The target is Cmr5, a bacterial protein associated with the CRISPR type III-B/RAMP module.

Target sequence: MKNIDLACAECGNKLAEIEGLEASLVNETLAVLLEQGLYSMFLFLESRGSIRKDPAKKMGQNIFSFLKDQISDIGTEDNALNSIRKNFQNDPAKLFWGKDITEKALVYARYHIRAKVKDKKNELESP

Starting nanobody, numbered sequentially along the chain: DVQLQASGGGSVQAGGSLRLSCVASQNIRSLVLVGWYRQVPGSQRERVALIVDDEPLYAGSVEGRFTISRDNAKNSIYLQMNNLKPEDSAVYYCRAHRERSYWGQGTQVTVSS

The predicted pose of the binder on its target:
């Protein structure tokens, strides 16, 4: 069994590898999570358009897969909105736990994206 | 526990300016998120301006008019509000999130036409 801190860090690294994912989307996703909770966060990600659509969709898929790995009673739904609606809304502890580990994963993703941007600037500025 | 003390509210005419301050009882450097929310009676508290990972996030209705800033040495968060409109009238609450959210007591902003 994985240590939960390592699992959150691993999820964050996977999120940071998503092509086209900018720090601004991660920061906005974190704010929505803390303001409105898990369901609203997934709805926010599903509602992104234009250049944010693919990174947001991949974020949602990766976070939901992470939650499926860490939470044993998530149900059989393959859609995050349906799963949360059916399996989380009547279990405050599960919802709190899911929100907490998602927050940690997003913070790790934020740190990893910052590191990638810094490394990229250094490479481009060095002959 | 982090205690937050908000101040700087008041009454001002439309087009005027106010600067809100929020002083934290502890170091705010390592916080997940800090910022300002507002609430009109009968409505939910809504985002005004946040700092997340040193990046400002503004509600669309205030972008270009409000500026959020942070002074880590003073453990303080500021909201400069310019070109105020009657729709900006609300109680403004500062928020700091570490392991959980901490909220200030609120400061009333009233903008008259």
């Amino acid at each position: 069994m994985k240590n939960i801190d390592l699992a959150c860090a691993e999820c964050g690294n996977k999120l940071a590898e998503i092509e086209g994912l900018e720090a601004s989307l991660v920061n906005e996703t974190l704010a929505v999570l803390l303001e409105q909770g898990l369901y609203s966060m997934f709805l926010f990600l599903e509602s992104r358009g234009s250049i944010r659509k693919d990174p947001a969709k991949k974020m949602g898929q990766n976070i939901f897969s992470f939650l499926k790995d860490q939470i044993s009673d998530i149900g059989t739904e393959d859609n995050a909105l349906n799963s949360i609606r059916k399996n989380f809304q009547n279990d405050p502890a599960k919802l709190f736990w899911g929100k907490d580990i998602t927050e940690k994963a997003l913070v790790y993703a934020r740190y990893h994206i910052r590191a990638k941007v810094k490394d990229k600037k250094n490479e481009l500025e060095s002959p | 526990d982090v205690q937050l003390q908000a101040s700087g509210g008041g009454s001002v005419q439309a087009g005027g300016s106010l600067r809100l301050s929020c002083v934290a009882s502890q170091n705010i450097r390592s916080l997940v998120l800090v910022g300002w929310y507002r609430q009109v009676p009968g409505s939910q508290r809504e985002r005004v301006a946040l700092i997340v990972d040193d990046e400002p996030l503004y509600a669309g209705s205030v972008e270009g008019r409000f500026t959020i800033s942070r002074d880590n040495a003073k453990n303080s968060i500021y909201l400069q509000m310019n070109n105020l409109k009657p729709e900006d009238s609300a109680v403004y609450y500062c928020r700091a999130h570490r392991e959980r959210s901490y909220w200030g007591q609120g400061t009333q902003v009233t903008v008259s036409s």

Every structure and binding outcome here is a computed prediction, and nothing has been measured.

What happens when the binder takes p.Ser30Asp, p.Leu57Arg and p.His97Leu? Ser30 in CDR1 has no steady contact, and Leu57 in CDR2 grazes target Asn27, Glu28 and Ala31. His97 in CDR3 rests on target Leu34 and hydrogen-bonds to Glu103.

Result: The mutant ranks far lower than the start and has no reliable pose. Leucine cannot make histidine's hydrogen bond, though any of the changes could be responsible.

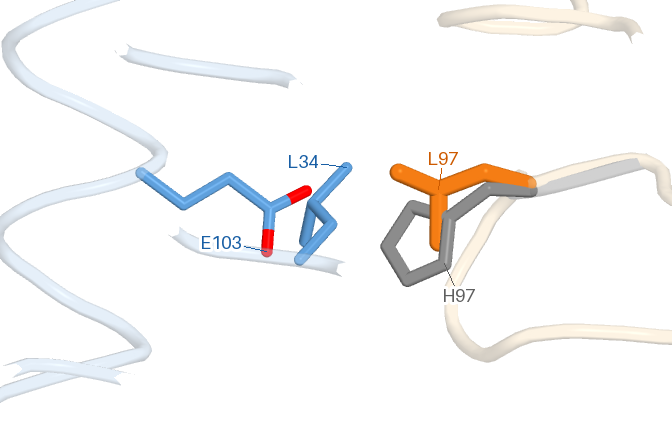
The binder's p.His97Leu is overlaid on the earlier pose near target Leu34 and Glu103, with the old side chain gray, the new one orange and target residues blue. Each close-up shows one of several predicted models, with close polar atoms joined by dashes; some don't hold up in repeat predictions, and the text doesn't count them.

What if p.His97Leu is paired with p.Val52Ile instead? Val52 in CDR2 lies against target Asn27, with a backbone hydrogen bond to it.

Result: Predicted binding is far weaker, and no convincing complex emerges. The shared p.His97Leu suggests that position 97 needs a polar group, but it is never tested alone.

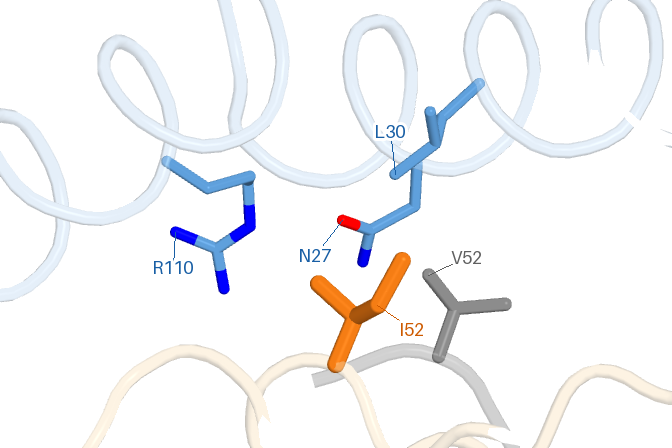
The change p.Val52Ile is shown with target Asn27, Leu30 and Arg110.

How do p.Val32Tyr, p.Leu57Asn and p.Arg95Trp fare? Val32 in CDR1 sits on target Leu30 and Val107, with a backbone hydrogen bond to Arg110. Arg95 in CDR3 hydrogen-bonds to the backbone of target Leu34, while the binder's Leu57 touches only lightly.

Result: This is a far poorer predicted binder, with no dependable pose. Tyrosine may crowd valine's site, and tryptophan lacks arginine's flexible reach.

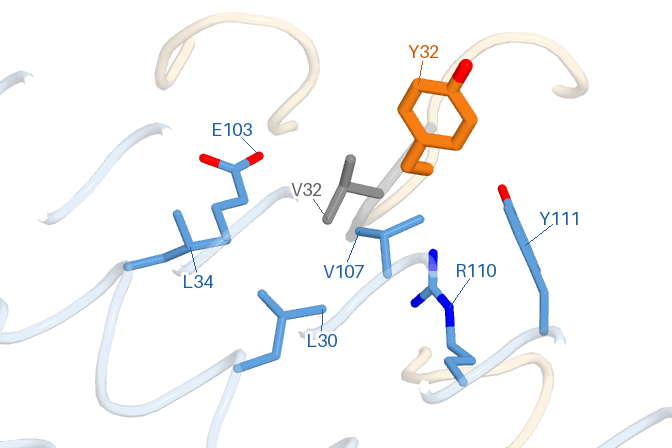
An overlay on the earlier pose shows p.Val32Tyr near target Leu30, Val107 and Arg110.

What about p.Leu31Trp, p.Glu55Gln and p.Arg98Asp? Leu31 in CDR1 has no lasting contact, Glu55 in CDR2 brushes target Asn27, and Arg98 in CDR3 brushes target Glu103.

Result: The mutant ranks higher and becomes the best design so far. Gln55 settles against target Ser24 and hydrogen-bonds to Asn27, while the binder's Trp31 and Asp98 make no steady contact. A neutral amide plausibly suits a site beside the target's acidic Glu28, though the credit cannot be separated.

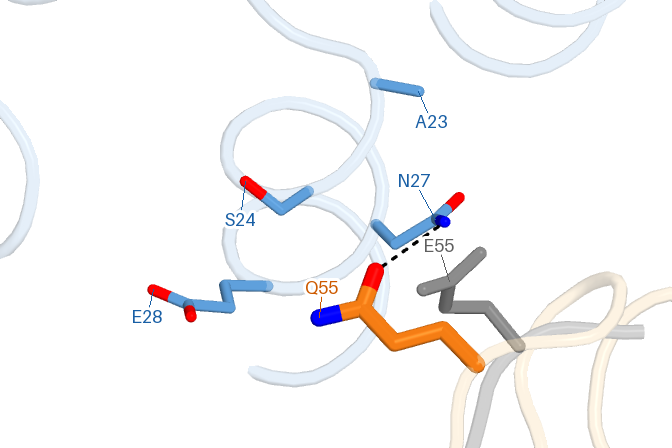
The change p.Glu55Gln is shown with target Ser24, Asn27 and Glu28.

Building on that, what do p.Leu33Ile, p.Val52Ile and p.Leu57Phe do? The binder's Leu33 in CDR1 rests on target Leu34, Val52 on target Asn27, and Leu57 on target Glu28.

Result: Predicted affinity falls, and the changes are dropped. Ile33 reaches target Leu30, Leu34, Glu103 and Val107, Ile52 adds target Leu30 and Ala31, and Phe57 covers target Asn27, Glu28 and Ala31. But the pose shifts: despite new CDR1 contacts, the binder's Tyr37 loses target Glu35 and Arg95 loses its hydrogen bond. Those losses may outweigh the extra packing.

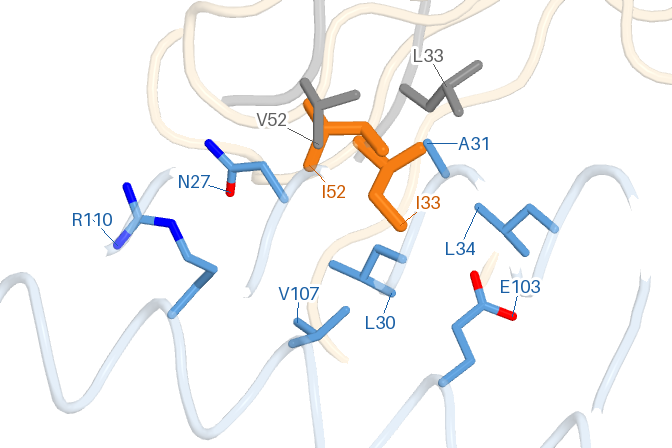
The changes p.Val52Ile and p.Leu33Ile are shown with target Asn27, Leu30, Ala31, Leu34 and Val107.

How does p.Val52Ile do alongside p.Glu99Leu? The binder's Val52 contacts target Asn27, and Glu99 in CDR3 only skims target Glu103.

Result: The pair ranks far worse, without a trustworthy pose. Since Glu99 has little contact to lose, suspicion falls on isoleucine's extra bulk at 52.

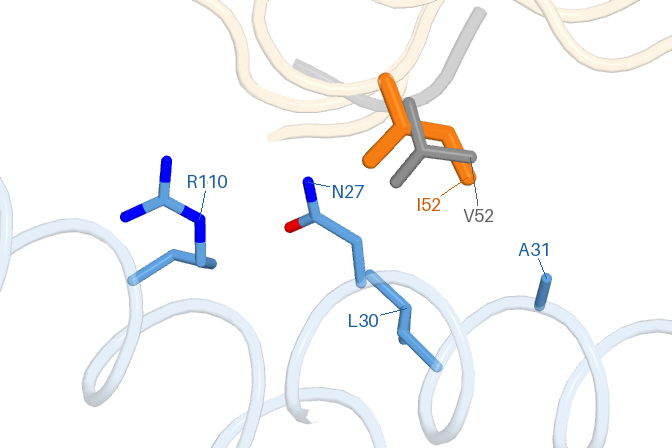
The change p.Val52Ile is shown with target Asn27, Leu30, Ala31 and Arg110.

What follows from p.Val32Asp, p.Asp53Asn and p.Arg95Ser? Asp53 in CDR2 forms salt bridges with target Arg110 and Arg114. The binder's Val32 lies on target Leu30 and Val107, and Arg95 bonds to the backbone of target Leu34.

Result: Predicted affinity falls steeply, and the pose is uncertain. Each change has a plausible cost: a charge on a hydrophobic patch, lost salt bridges, and a side chain too short to reach.

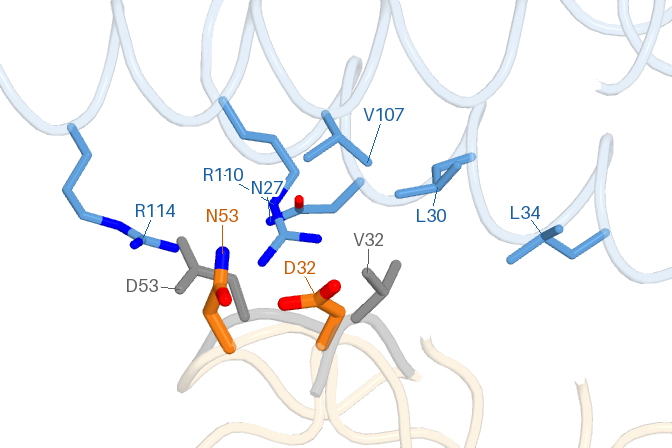
An overlay on the earlier pose shows p.Asp53Asn and p.Val32Asp near target Leu30, Val107, Arg110 and Arg114.

Where do p.Leu33Lys, p.Leu57Gln and p.Glu99Pro lead? The binder's Leu33 touches target Leu34, Leu57 touches target Glu28, and Glu99 is just within reach of target Glu103.

Result: The mutant ranks far lower, with no reliable placement. Lysine probably suits the greasy surface of target Leu34 poorly, and proline may distort CDR3.

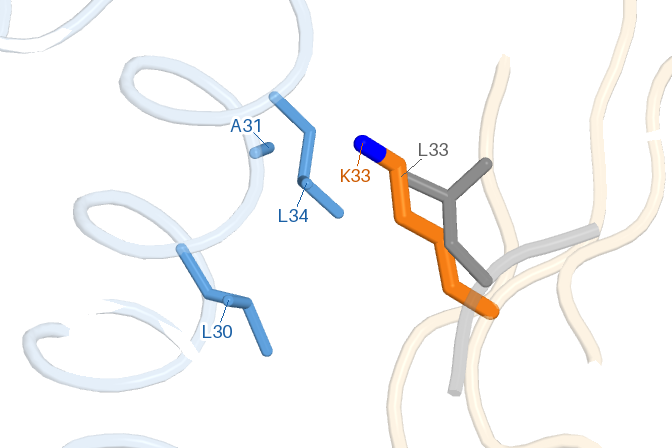
An overlay on the earlier pose shows p.Leu33Lys near target Leu30, Ala31 and Leu34.

What is the effect of p.Asp53Lys with p.His97Tyr? The binder's Asp53 pairs with target Arg110 and Arg114, while His97 lies against target Leu34 and Glu103, hydrogen-bonding to the latter.

Result: Predicted binding is much weaker, and no pose is convincing. Lysine would face arginines of like charge, a likely penalty that obscures tyrosine's own effect.

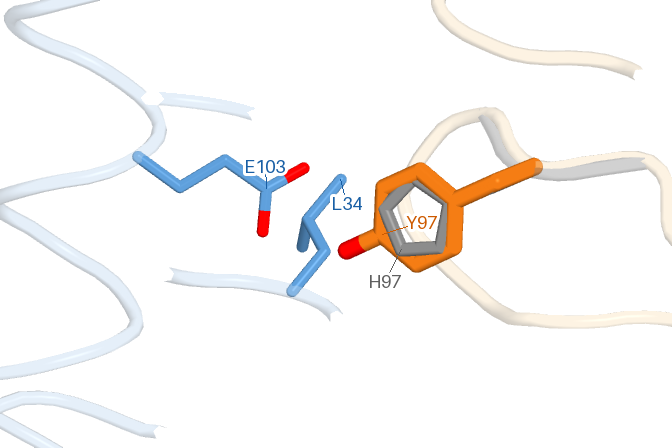
An overlay on the earlier pose shows p.His97Tyr near target Leu34 and Glu103.

How about p.Leu50Asn, p.Val52Ile and p.Arg95Tyr? Leu50 in CDR2 grazes target Ala31 and Glu35. The binder's Val52 still rests on target Asn27, and Arg95 bonds to the backbone of target Leu34.

Result: This is a much poorer predicted binder, lacking a dependable pose. Isoleucine at 52 and the loss of Arg95 both recur from earlier setbacks, so either could be the cause.

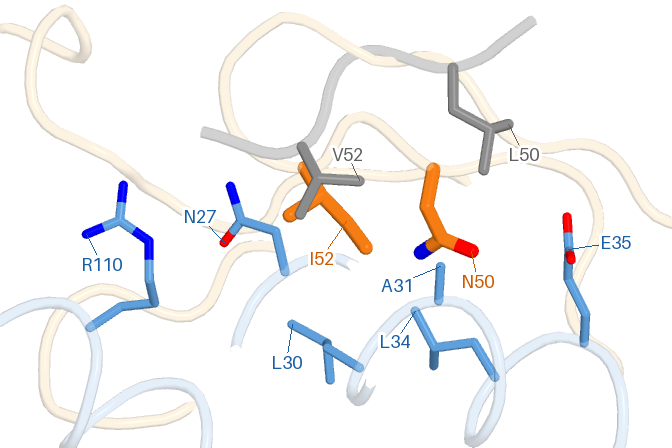
The changes p.Val52Ile and p.Leu50Asn are shown with target Asn27, Ala31, Leu34 and Glu35.

What do p.Leu50Ile, p.Gln55Lys and p.Leu57Trp bring to CDR2? The binder's Leu50 skims target Ala31 and Glu35, Gln55 touches target Ser24 and hydrogen-bonds to Asn27, and Leu57 meets target Glu28.

Result: The mutant ranks far worse and cannot be placed with confidence. Lysine may fail to reproduce the amide's hydrogen bond, or tryptophan may be too large.

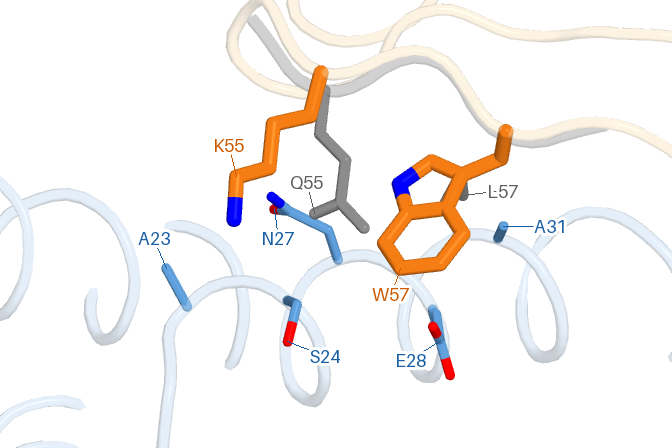
An overlay on the earlier pose shows p.Leu57Trp and p.Gln55Lys near target Ser24, Asn27, Glu28 and Ala31.

And p.Leu33Phe with p.Val52Ile and p.Gln55Ser? The binder's Leu33 sits on target Leu34, Val52 and Gln55 both meet target Asn27, and Gln55 also touches target Ser24.

Result: Predicted affinity falls sharply, with no credible pose. The larger side chains may crowd the target helix, while serine is probably too short to stand in for glutamine.

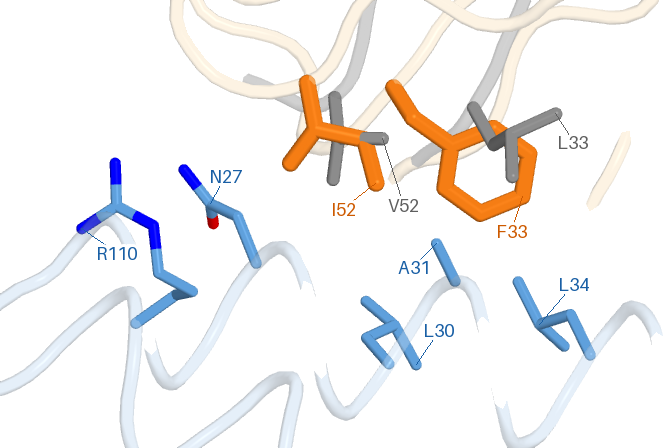
The changes p.Val52Ile and p.Leu33Phe are shown with target Asn27, Leu30, Ala31 and Leu34.

What comes of p.Leu50Asn, p.Asp53Ile and p.Leu57Ala? The binder's Leu50 lightly touches target Ala31 and Glu35, Asp53 bridges target Arg110 and Arg114, and Leu57 lies on target Glu28.

Result: The mutant ranks lower. Asn50 hydrogen-bonds to target Glu35, but the binder's framework Arg47 loses its salt bridge there. Ile53 leans on target Leu30 and Arg110, and Ala57 has no steady contact. The binder's Asp54 picks up target Arg110 and Asn27, which may partly offset the lost charge pairs.

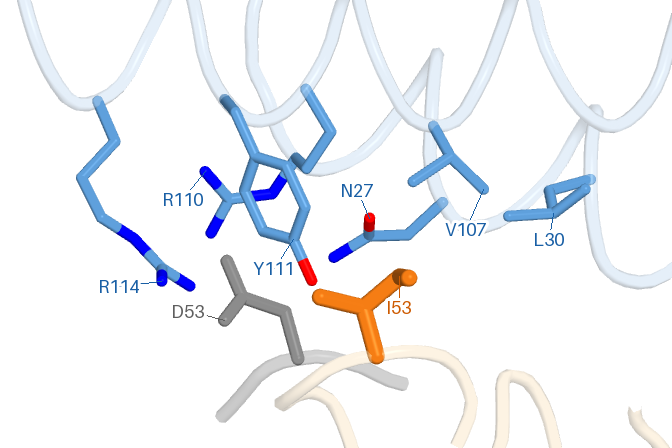
The change p.Asp53Ile is shown with target Leu30, Arg110 and Arg114.

How does the binder respond to p.Val32Ile, p.Arg95Tyr and p.Glu99Arg? Val32 contacts target Leu30 and Val107, Arg95 bonds to the backbone of target Leu34, and Glu99 brushes target Glu103.

Result: Predicted binding is far weaker, and the pose is unresolved. Every mutant that replaces Arg95 has fared this way, which suggests it matters, though other changes always come along.

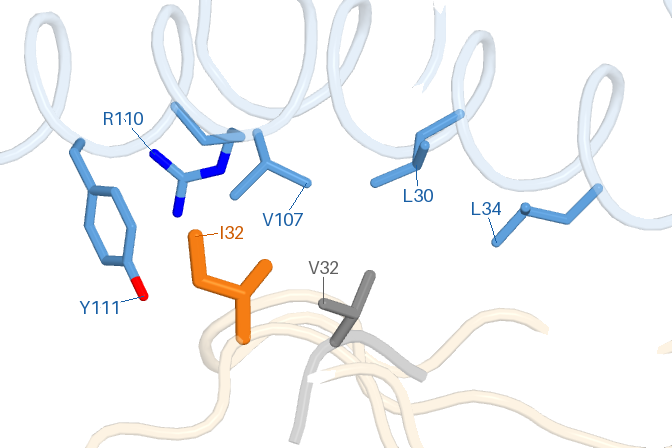
The change p.Val32Ile is shown with target Leu30, Val107, Arg110 and Tyr111.

What happens with p.Arg29Glu, p.Leu57Phe and p.His97Arg? Arg29 in CDR1 has no steady partner, and the binder's Leu57 touches target Glu28. His97 rests on target Leu34 and Glu103, with a hydrogen bond to the glutamate.

Result: This is a better predicted binder, and it becomes the best design so far. Arg97 forms a salt bridge with target Glu103 and lies against Lys104, Phe57 spreads over target Asn27, Glu28 and Ala31, and Glu29 stays free. The pose shifts, giving CDR1 backbone hydrogen bonds to target Tyr111 and Arg114, while the binder's Val32 leaves target Val107 and Tyr37 leaves target Glu35. Since Phe57 also appears in a lower-ranked mutant, the new charge pair is an attractive explanation, though unproven.

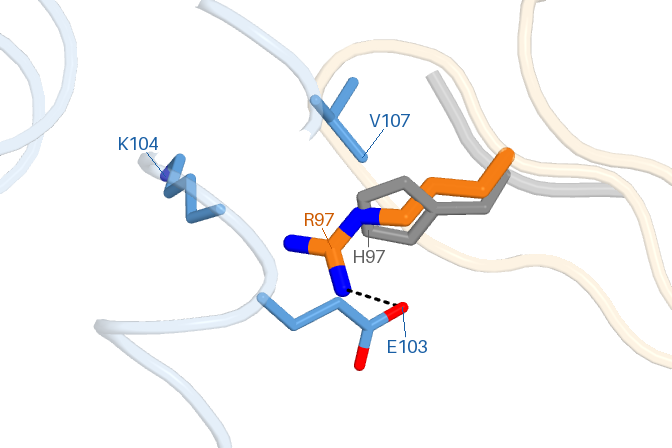
With the old binder overlaid on the new pose, p.His97Arg is shown beside target Glu103, Lys104 and Val107.

From there, what do p.Ser30His and p.Leu33Ile do? The binder's Ser30 has a backbone hydrogen bond to target Arg114, and Leu33 now only grazes target Leu34, Glu103 and Val107.

Result: Predicted affinity rises, and both changes are kept. His30 makes backbone hydrogen bonds to target Tyr111 and Arg114, and Ile33 nestles among target Leu30, Leu34, Glu103 and Val107. The binder's Val32 regains target Val107 but gives up its bond to Tyr111. Isoleucine's branching probably fits this largely hydrophobic patch, although it does not guarantee a gain, as its earlier pairing with Ile52 shows.

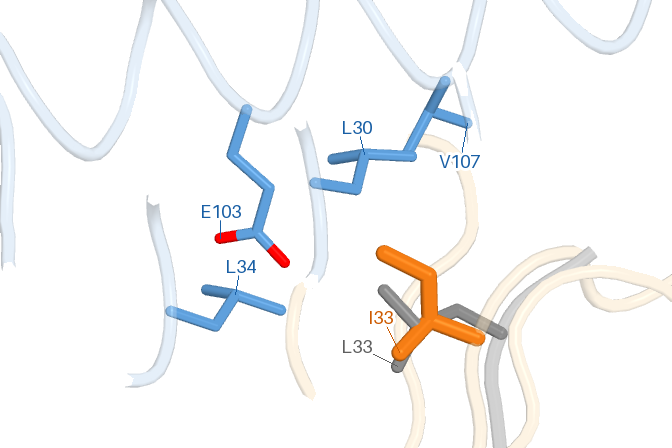
The change p.Leu33Ile is shown with target Leu30, Leu34, Glu103 and Val107.

What about p.Trp31Phe, p.Pro56Thr and p.Glu99Leu? The binder's Trp31 skims target Tyr111 and Arg114, Pro56 in CDR2 has no lasting contact, and Glu99 skims target Lys104 and Tyr108.

Result: The mutant ranks about the same and is not carried forward. Phe31 and Thr56 engage no more than their predecessors. Leu99 settles on target Tyr108 while Ile33 loses target Val107, perhaps an even trade.

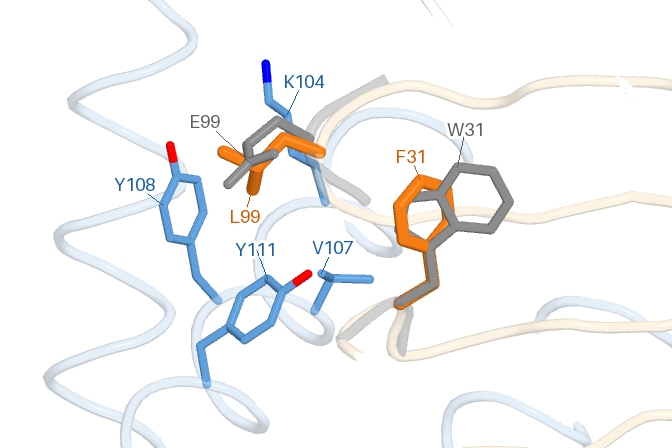
The changes p.Glu99Leu and p.Trp31Phe are shown with target Lys104, Val107, Tyr108 and Tyr111.

How do p.Val32Ile, p.Val52Ile and p.Glu99Leu combine? The binder's Val32 lies on target Val107, Arg110 and Tyr111, Val52 on target Asn27 and Leu30, and Glu99 close to target Lys104 and Tyr108.

Result: Predicted binding is weaker. Ile32 keeps the same partners, Ile52 adds target Ala31, and Leu99 meets target Tyr108 and Tyr111. However, the binder's Leu50 loses target Ala31 and His30 loses its bond to target Tyr111. Leu99 has just appeared without a net penalty, so the isoleucines may be nudging their neighbours away.

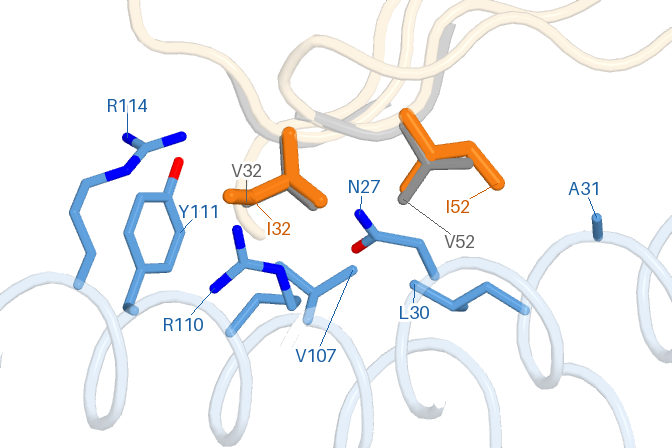
The changes p.Val32Ile and p.Val52Ile are shown with target Asn27, Ala31, Val107, Arg110 and Tyr111.

What do p.Asp53Asn, p.Phe57Arg and p.Asp98Asn do? The binder's Asp53 pairs with target Arg110 and Arg114, Phe57 covers target Asn27, Glu28 and Ala31, and Asp98 grazes target Val107 and Tyr111.

Result: The mutant ranks far lower, with no reliable pose. Losing both the salt bridges and the aromatic packing is the likely reason.

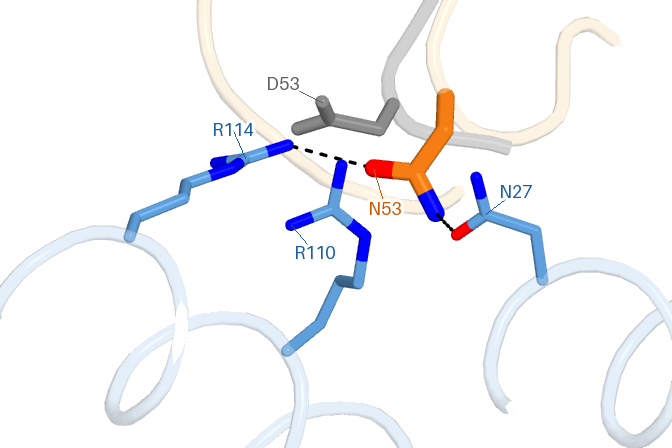
The change p.Asp53Asn is shown with target Asn27, Arg110 and Arg114.

The best design overall ranks far higher than the start and has a confidently predicted interface. It carries p.Arg29Glu, p.Ser30His, p.Leu31Trp, p.Leu33Ile, p.Glu55Gln, p.Leu57Phe, p.His97Arg and p.Arg98Asp.

Its sequence is: DVQLQASGGGSVQAGGSLRLSCVASQNIEHWVIVGWYRQVPGSQRERVALIVDDQPFYAGSVEGRFTISRDNAKNSIYLQMNNLKPEDSAVYYCRARDERSYWGQGTQVTVSS

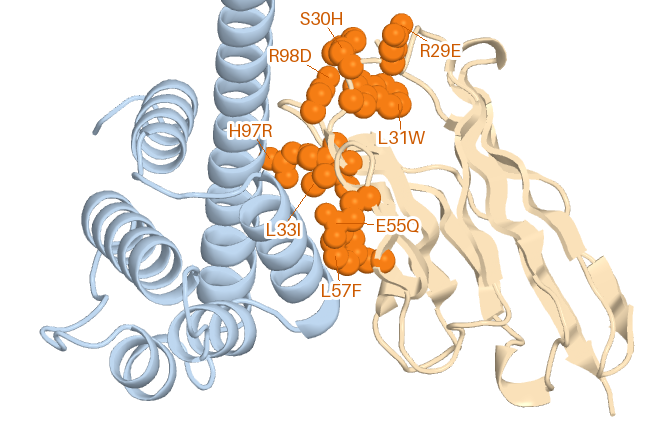
The whole final complex shows the target in pale blue, the binder in pale orange, and side chains that differ from the start as orange spheres.

On this helical face of Cmr5, the predictions favor a compact hydrophobic centre: the binder's Val32 and Ile33 against target Leu30, Leu34, Val107 and Tyr111. Beside it, the binder's Leu50, Val52 and Phe57 cover the target helix from Asn27 to Leu34, with the amide of Gln55 bonding to target Asn27. The binder's His30 adds backbone hydrogen bonds to target Tyr111 and Arg114.

Around that centre, they favor complementary charges. The binder's Asp53 meets target Arg110 and Arg114, Arg47 meets target Glu35, Arg95 meets target Glu103, and Arg97 meets target Asp100 and Glu103.

They disfavor replacing the binder's Asp53, Gln55 or Arg95, enlarging Val52, and putting charged or aromatic side chains at 32 or 33. Because changes always come in groups, these are patterns across mutants, and no single residue's effect is established.